# Minibinder design against a Thermoanaerobacter PIN domain

Target, a PIN domain from Thermoanaerobacter: MKKIYLDTSVISFLEAHDAPDKMEITRKWWNKGRLYSQIYISELTLREIQNCPEPKRSKLLKELSSINFGYIKINKAIKSLAEHYVSQNIIPVKYKDDALHIAIATLSNCDIILSWNFKHMVKLKTIREVNNINRQLGYKTINIMAPSELIEKEGSD

Starting minibinder: QEKKDPDGMTEKEAEKKLKKYAKEQVKKGLTDSFIKGVIQFFLDSRDFSDLYDNALKWVKEAQ

Computed backbone of the complex, before any changes:
């Protein structure tokens, strides 16, 4: 069973009526493909949701309240790996939380990061450079993809 | 062993509050993993990490 780490954008797009194509793809995965995977979120995911203004905060919490997921606590090793990604200029320091998501998933042995964040995460250069570091440090490689890519890879039901 | 958070709450007080929270949320039909995750996030944010592994136990006891 695949271990899939969700960034907050996947949850947000369940009700993204201003982006109906991404919303439909996200809902398709959420209602079917999700059921065949072990889902993980983290302390960072809940912090990001807590910082959202209403009504978005309540909406995101509602989506999470009806599913099963594992919760990942951030530890010192996770923080150190994220700082390393930033120090290697993979992700700008301004967006260090994106690096933190990758470090959380990596050190928790997730197989896939699922995200709509094409700017910093679902990006070939980021994926390649993160995995070069992960291999050098003896960590498992991580796959970072959008829900559209995951559905296509799984052949759609 | 009791630790103090910034608001003066002890670990014993937090445990009592979180057990009550778990019971209330189970009645609402929220998933065990969600209730556990909120409890664990609360414990992380207040340096009550020693109680962290009890969260699942409390959710199950609330069933």
């Amino acid at each position: 069973m695949k271990k899939i780490y969700l960034d907050t954008s996947v949850i947000s797009f369940l009700e993204a009526h201003d982006a109906p194509d991404k919303m439909e793809i996200t809902r398709k995965w959420w209602n079917k493909g999700r059921l065949y995977s072990q889902i993980y979120i983290s302390e960072l995911t809940l912090r990001e949701i807590q910082n959202c203004p209403e009504p978005k905060r309540s909406k995101l919490l509602k989506e999470l309240s009806s599913i099963n997921f594992g919760y990942i606590k951030i530890n010192k090793a996770i923080k150190s790996l994220a700082e390393h990604y930033v120090s290697q200029n993979i992700i700008p320091v301004k967006y260090k939380d994106d690096a933190l998501h990758i470090a959380i998933a990596t050190l928790s042995n997730c197989d896939i990061i699922l995200s709509w964040n094409f700017k910093h995460m679902v990006k070939l250069k980021t994926i390649r450079e993160v995995n070069n570091i992960n291999r050098q440090l003896g960590y498992k490689t991580i796959n970072i993809m959008a829900p559209s890519e995951l559905i296509e890879k799984e052949g759609s039901d | 062993q009791e630790k103090k958070d910034p608001d003066g709450m002890t670990e014993k007080e937090a445990e009592k509050k979180l057990k009550k929270y778990a019971k209330e949320q189970v009645k609402k039909g929220l998933t065990d993993s969600f209730i556990k995750g909120v409890i664990q996030f609360f414990l992380d944010s207040r340096d009550f990490s020693d109680l962290y592994d009890n969260a699942l136990k409390w959710v199950k006891e609330a069933q």

Nothing here is measured experimentally; all structures and binding effects are computational predictions.

## Design 1: F34L

F34L replaces an aromatic side chain in the binder's second helix with a smaller aliphatic one. The starting sequence has no reliably modelled placement on the target, so F34 has no assignable contacts. The swap likely disfavors complex formation. The variant's placement is just as uncertain, leaving no structural explanation, and the starting sequence remains the parent.

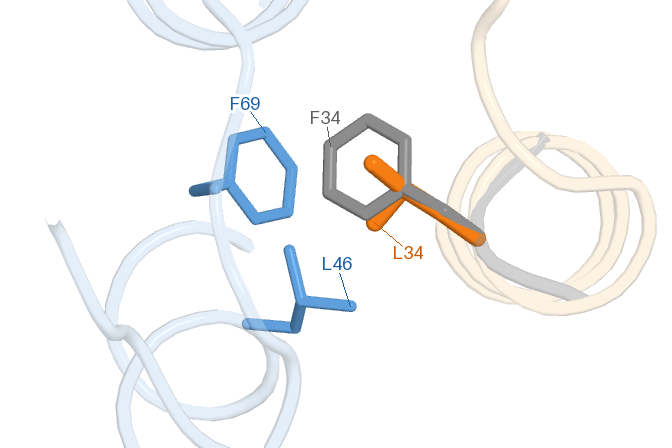
F34L near target L46 and F69, with the parent laid onto the variant's pose, the old side chain in gray, the new one in orange and target residues in blue. Each close-up shows one of several predicted models, with close polar atoms joined by dashes; the discussion ignores those that don't recur across predictions.

## Design 2: L30Y/S33T

L30Y puts a phenol ring in the loop before helix 2, and S33T adds a methyl group early in that helix. Neither old residue has known contacts. The variant is predicted to be a worse binder than the parent sequence. It has no dependable pose either, and the effects of the two swaps cannot be separated. Both are dropped.

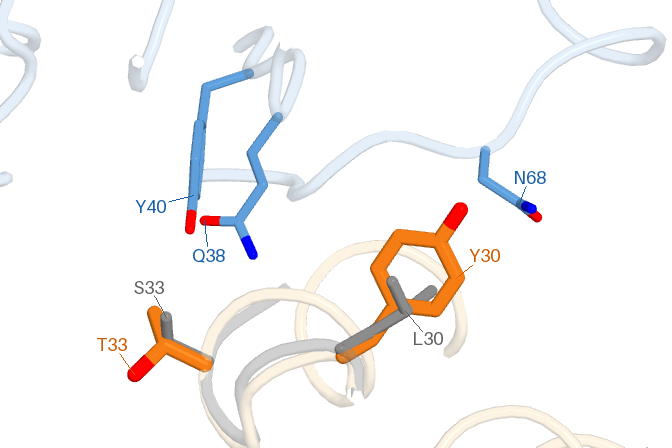
L30Y/S33T near target Q38, Y40 and N68, with the parent laid onto the variant's pose.

## Design 3: F34L/Y52F

F34L returns alongside Y52F, which removes a hydroxyl from helix 3. The partners of both old residues are undefined. Against the target, the variant is expected to perform worse than the parent sequence. Its position is again unresolved. F34L is unfavorable alone, so this says little about Y52F, and neither is kept.

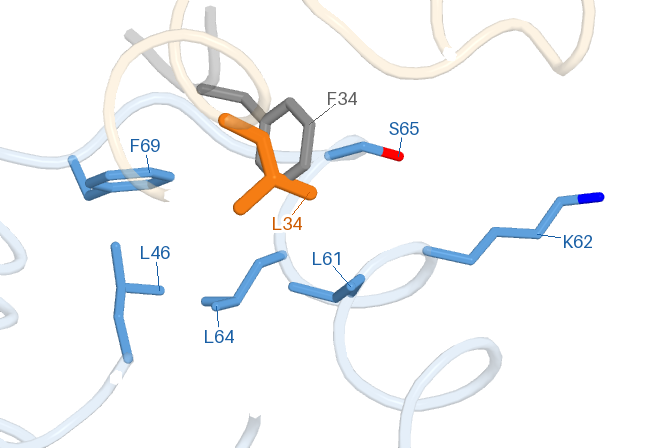
F34L with target L46, L61, K62, L64, S65 and F69.

## Design 4: T31S/F41V/Y52K

These swaps trim a methyl from the loop before helix 2, shrink a ring in that helix to valine, and replace a ring in helix 3 with lysine. None of the old residues can be assigned a target partner. Together they make the binder a poorer one in the prediction. No trustworthy pose emerges to show which swap matters, and the parent sequence stays.

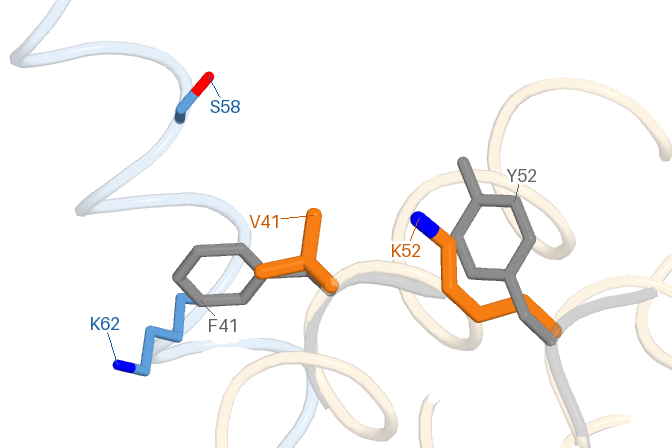
F41V and Y52K near target S58 and K62, with the parent laid onto the variant's pose.

## Design 5: F41L

F41L keeps this helix 2 position hydrophobic but removes its ring, whose contacts are still undefined. The swap leaves the binder's predicted hold on the target looser. Leucine may offer too little packing surface, though the variant has no reliable placement to support that idea. F41 is retained.

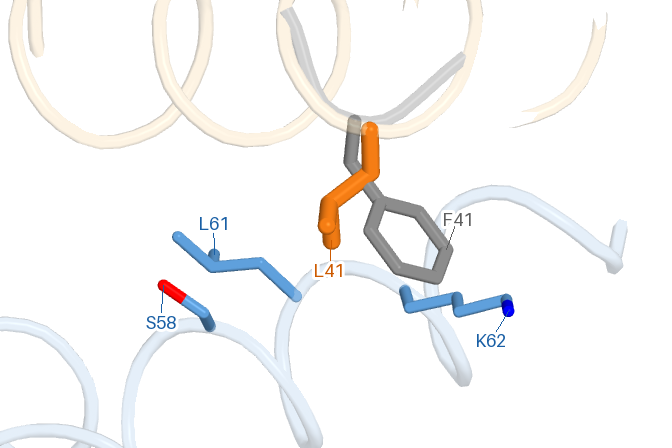
F41L near target S58, L61 and K62, with the parent laid onto the variant's pose.

## Design 6: G37A

G37A adds a methyl group in the middle of helix 2, where the glycine has no established contacts. The swap likely favors complex formation. The binder now takes a well-defined position in the model, with A37 resting against target F69 and Y71. Alanine favors a helix far more than glycine does, and its methyl gives those aromatic residues a small nonpolar surface to meet. Either effect could contribute. G37A enters the parent sequence.

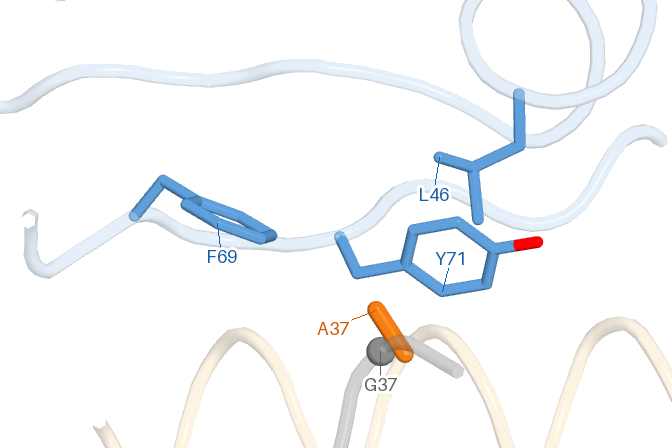
G37A with target L46, F69 and Y71.

## Design 7: K57E

K57E reverses a charge in helix 3, at a position with no persistent target contact. The variant is predicted to be a far better binder than the parent sequence. E57 also stays clear of the target, but contacts appear elsewhere: binder S33 hydrogen-bonds to the backbone of target I67, and binder Y52 lies against target K73.

The contacts at position 57 do not explain the gain. One possibility is that the lysine-rich target suits a more negative binder; another is that glutamate steadies the binder's own fold. K57E is carried forward.

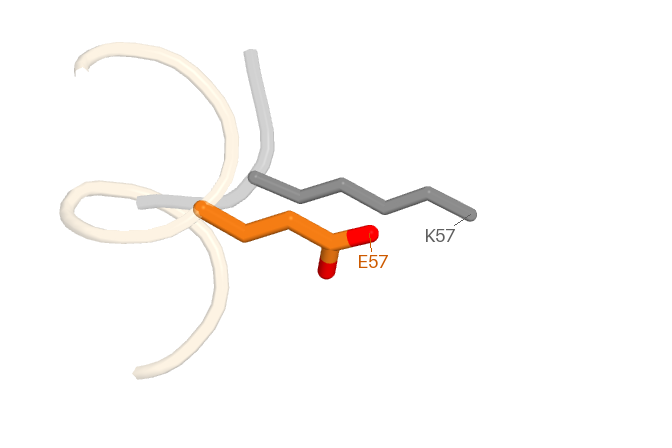
K57E, with no target residue close enough to be drawn.

## Design 8: L30F/T31L

Both swaps enlarge residues in the loop before helix 2. L30 rests on target S65. T31 touches target S66 and I67, makes a backbone-to-backbone hydrogen bond with S65, and also hydrogen-bonds to the backbones of S65 and I67. The variant is expected to perform far worse than the parent sequence.

F30 still meets S65, and L31 still meets S66 and I67, but the hydrogen bonds at position 31 are gone. Binder Y52 leaves target K73, while binder Q40 reaches K73 and binder W58 reaches target L46 and Q50. Leucine has no hydroxyl to offer the target's backbone, which makes T31L the likelier cause, although it is not isolated from L30F. Neither is kept.

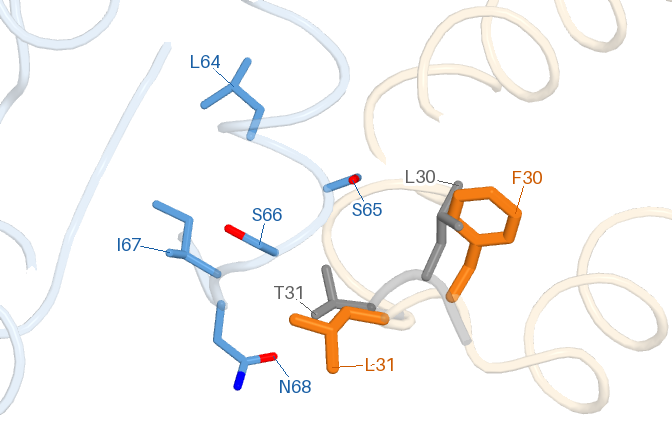
L30F/T31L with target L64, S65, S66, I67 and N68.

## Design 9: A37G

A37G removes the methyl that sits against target F69 and Y71, this time with E57 present. Relative to the parent sequence, it makes the binder a far poorer one in the prediction. The complex loses its defined pose. This mirrors design 6 and suggests that the benefit of E57 cannot replace the packing or helix stability supplied by alanine. A37 stays.

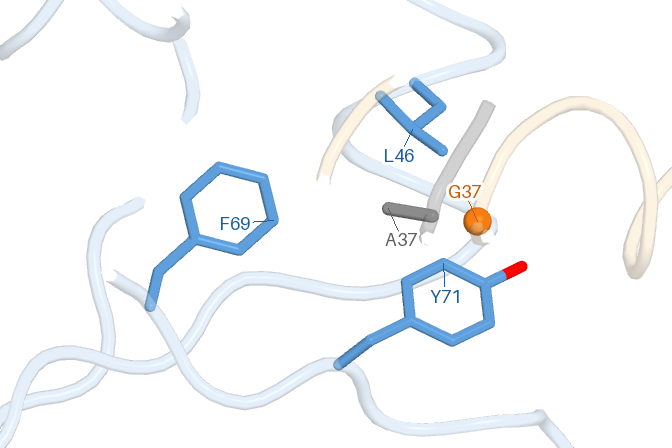
A37G with target L46, F69 and Y71.

## Design 10: L30K/Q63K

This design adds two lysines. L30 lies against target S65, while Q63, the binder's last residue, has no lasting contact with the target. The pair leaves the predicted hold on the target tighter. K30 keeps the packing against S65 and adds a hydrogen bond to it, and K63 remains off the interface. A flexible side chain with a polar tip may suit this serine better than leucine does, but the credit cannot be divided between the swaps. Both join the parent sequence.

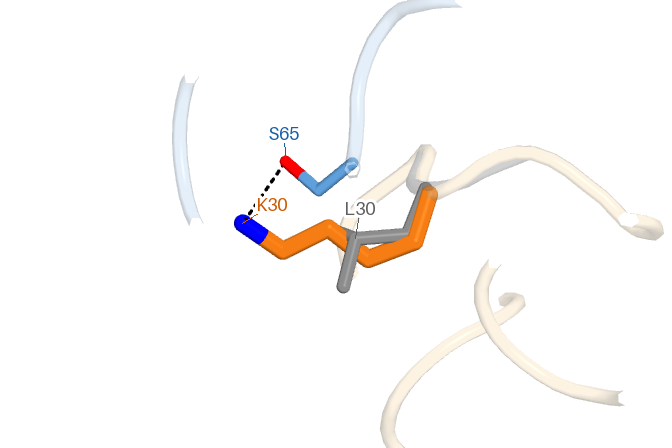
L30K with target S65.

## Design 11: Q1N/L56E

Q1N shortens the binder's first side chain, and L56E puts an acid in helix 3. Neither old residue consistently touches the target. The pair likely leaves complex formation about unaffected. N1 and E56 make no stable target contacts either, which fits the outcome and suggests that extra negative charge is not automatically useful. The parent sequence is unchanged.

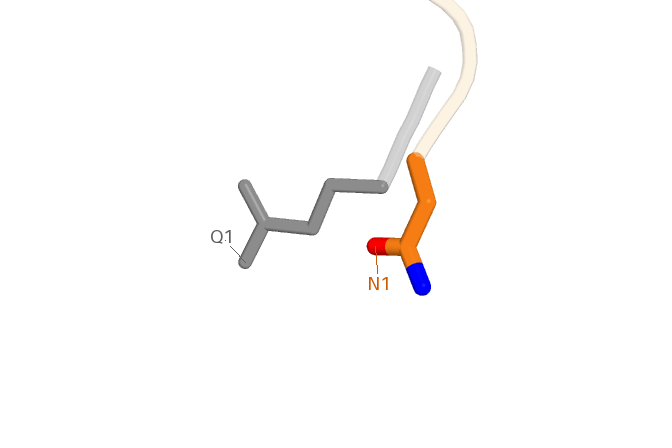
Q1N, with no target residue close enough to be drawn.

## Design 12: A14V/A37G/Q40A

A14V enlarges a helix 1 residue that is off the interface. A37G and Q40A trim helix 2, where A37 meets target F69 and Y71 and Q40 also leans on Y71. The variant is predicted to be a far worse binder than the parent sequence. It can no longer be placed with confidence. A37G alone has the same effect in design 9, so it may account for the whole loss, leaving the other two swaps hard to judge. All three are discarded.

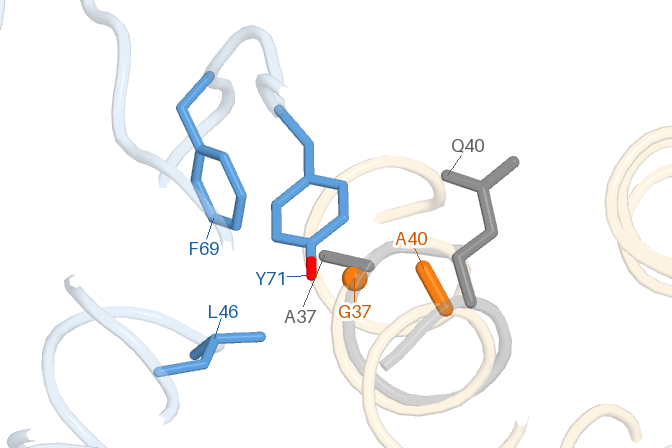
A37G and Q40A near target L46, F69 and Y71, with the variant laid onto the parent's pose.

## Design 13: K30P/F34I

K30P puts proline in place of the loop lysine that touches and hydrogen-bonds to target S65. F34I replaces the ring that nestles against target L61, L64, S65 and F69. Against the target, the variant is expected to perform far worse than the parent sequence.

No reliable pose remains. Isoleucine is smaller and branches close to the backbone, so it may fail to cover this largely hydrophobic patch, in keeping with the result for F34L. Proline could also constrain the loop unfavorably. The causes cannot be separated, and both swaps are dropped.

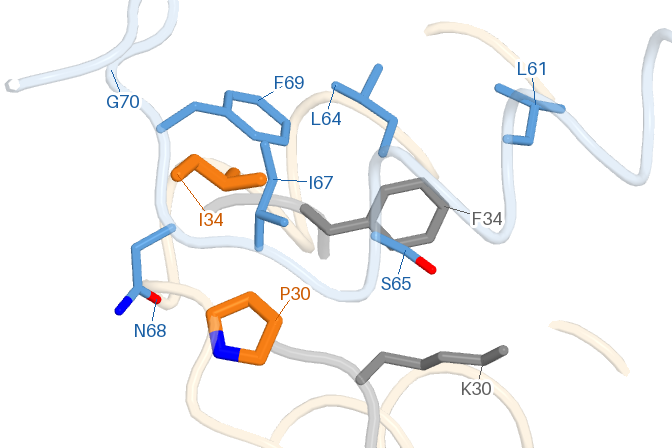
K30P/F34I with target L61, L64, S65, I67, N68, F69 and G70.

## Design 14: D44S/D47G/S49D

These swaps rearrange the charges around the turn from helix 2 into helix 3. D44 forms a salt bridge with target K73 but also sits close to the like-charged target E43. D47, in the loop, and S49, in helix 3, have no regular target contacts. Together the swaps make the binder a better one in the prediction.

S44 only grazes E43 and K73, G47 stays off the target, and D49 brushes K73. Relief of the repulsion from E43 may outweigh the lost salt bridge, with D49 keeping a negative charge near K73. Glycine might also ease the turn. No swap is tested alone, and all three pass into the parent sequence.

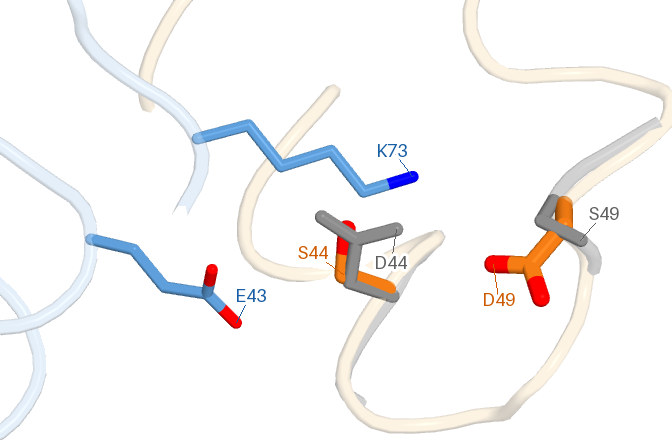
D44S and S49D with target E43 and K73.

## Design 15: V38Y

V38Y puts a large ring in helix 2, where the valine makes only glancing contact with target L46. The swap leaves the predicted hold on the target much looser. The binder shifts position, and Y38 makes only a marginal contact with target L61. There is probably too little room for tyrosine, so that fitting it in displaces the helix. V38 is retained.

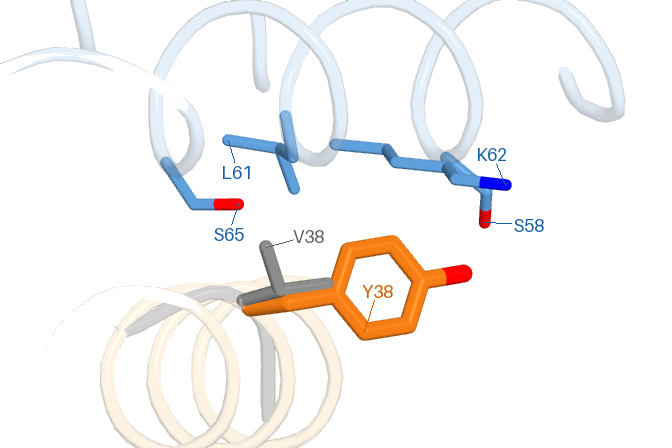
V38Y near target S58, L61, K62 and S65, with the parent laid onto the variant's pose.

## Design 16: K30S

K30S shortens and neutralizes the loop lysine, which in the current parent rests on target S65 without a steady hydrogen bond. The swap likely leaves complex formation essentially unaffected. S30 only just reaches S65, so neither the length nor the charge of lysine seems necessary, and the hydrogen bond in design 10 may have mattered little. With no clear gain, the parent sequence keeps K30.

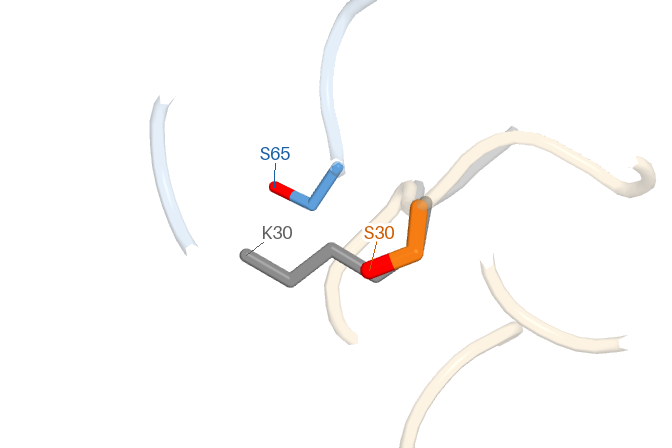
K30S with target S65.

## Design 17: K30P/Q40F

K30P again replaces the lysine lying against target S65, and Q40F replaces the helix 2 glutamine lying against target Y71. The variant is predicted to be a worse binder than the parent sequence.

P30 has only a faint contact with S65, and F40 meets Y71 without gaining another partner. Serine makes similarly little contact at position 30 at no evident cost, so the loss more plausibly comes from proline's rigidity or from exchanging a polar amide for a ring. The contacts do not decide between these, and neither swap is kept.

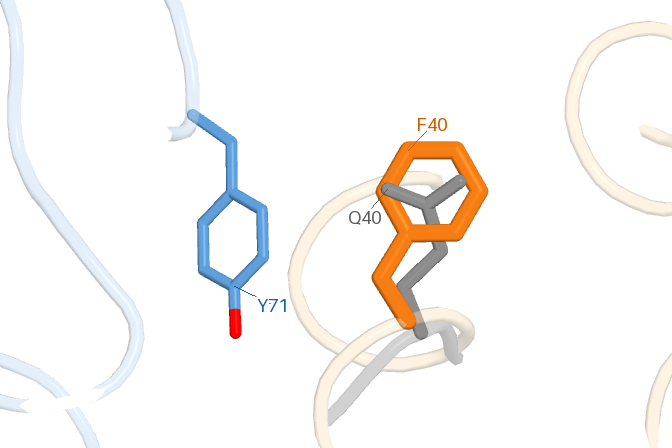
Q40F with target Y71.

## Design 18: F41K

F41K puts a flexible, charged side chain in place of the helix 2 ring that lies across target E43, L46 and R47. Against the target, the variant is expected to perform worse than the parent sequence.

K41 still meets L46 and R47 and both touches and hydrogen-bonds to target Q50, but the packing against E43 is lost. The new bond apparently does not repay the loss of the ring, and a positive charge beside R47 may add a cost. Since leucine also fares worse here, broad aromatic packing seems to matter beyond hydrophobicity alone. F41 stays.

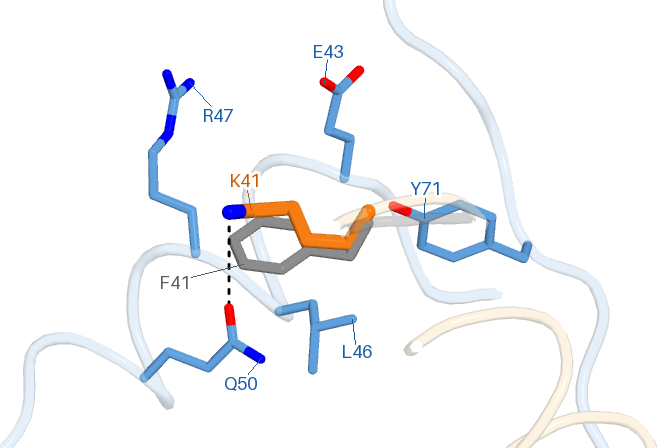
F41K with target E43, L46, R47, Q50 and Y71.

## Final sequence and what the target favors

The best sequence is that of design 14: QEKKDPDGMTEKEAEKKLKKYAKEQVKKGKTDSFIKAVIQFFLSSRGFDDLYDNALEWVKEAK

It carries L30K/G37A/D44S/D47G/S49D/K57E/Q63K. It is predicted to bind far better than the starting sequence, and its interface is modelled with confidence.

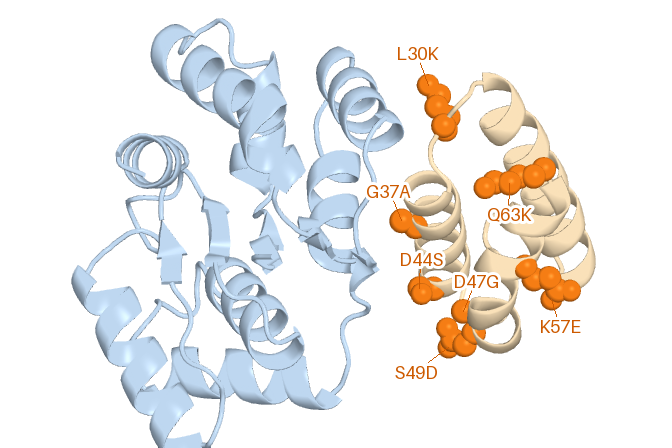
The whole final complex, with the target in pale blue, the binder in pale orange and the side chains that differ from the start as orange spheres.

The predictions favor a binder that lays helix 2 across a largely nonpolar patch of the target. Binder F34 covers target L61, L64, S65 and F69, and binder F41 covers target E43, L46 and R47; both positions do best with the aromatic ring. Between them, position 37 prefers alanine to glycine against target F69 and Y71, and position 38 prefers compact valine to tyrosine. Binder Q40 on target Y71 and binder Y52 on target K73 complete the packing, though neither is varied alone.

At one edge, the modelled interface uses small hydroxyl residues to meet the target's backbone. Binder T31 hydrogen-bonds to the backbones of S65 and I67, and binder S33 to those of I67 and F69. Neighboring position 30 accepts lysine or serine about equally. At the other edge, the favored combination has a neutral residue at binder position 44, near target E43, and an acid at position 49, near target K73. Glutamate at binder position 57 is strongly favored even without a direct contact.

The predictions argue against glycine at 37, a bulky ring at 38, and giving up the rings at 34 or 41. With less certainty, because these were only changed in combination, they also discourage losing the hydroxyl at 31, placing proline at 30, and leaving an acid beside target E43.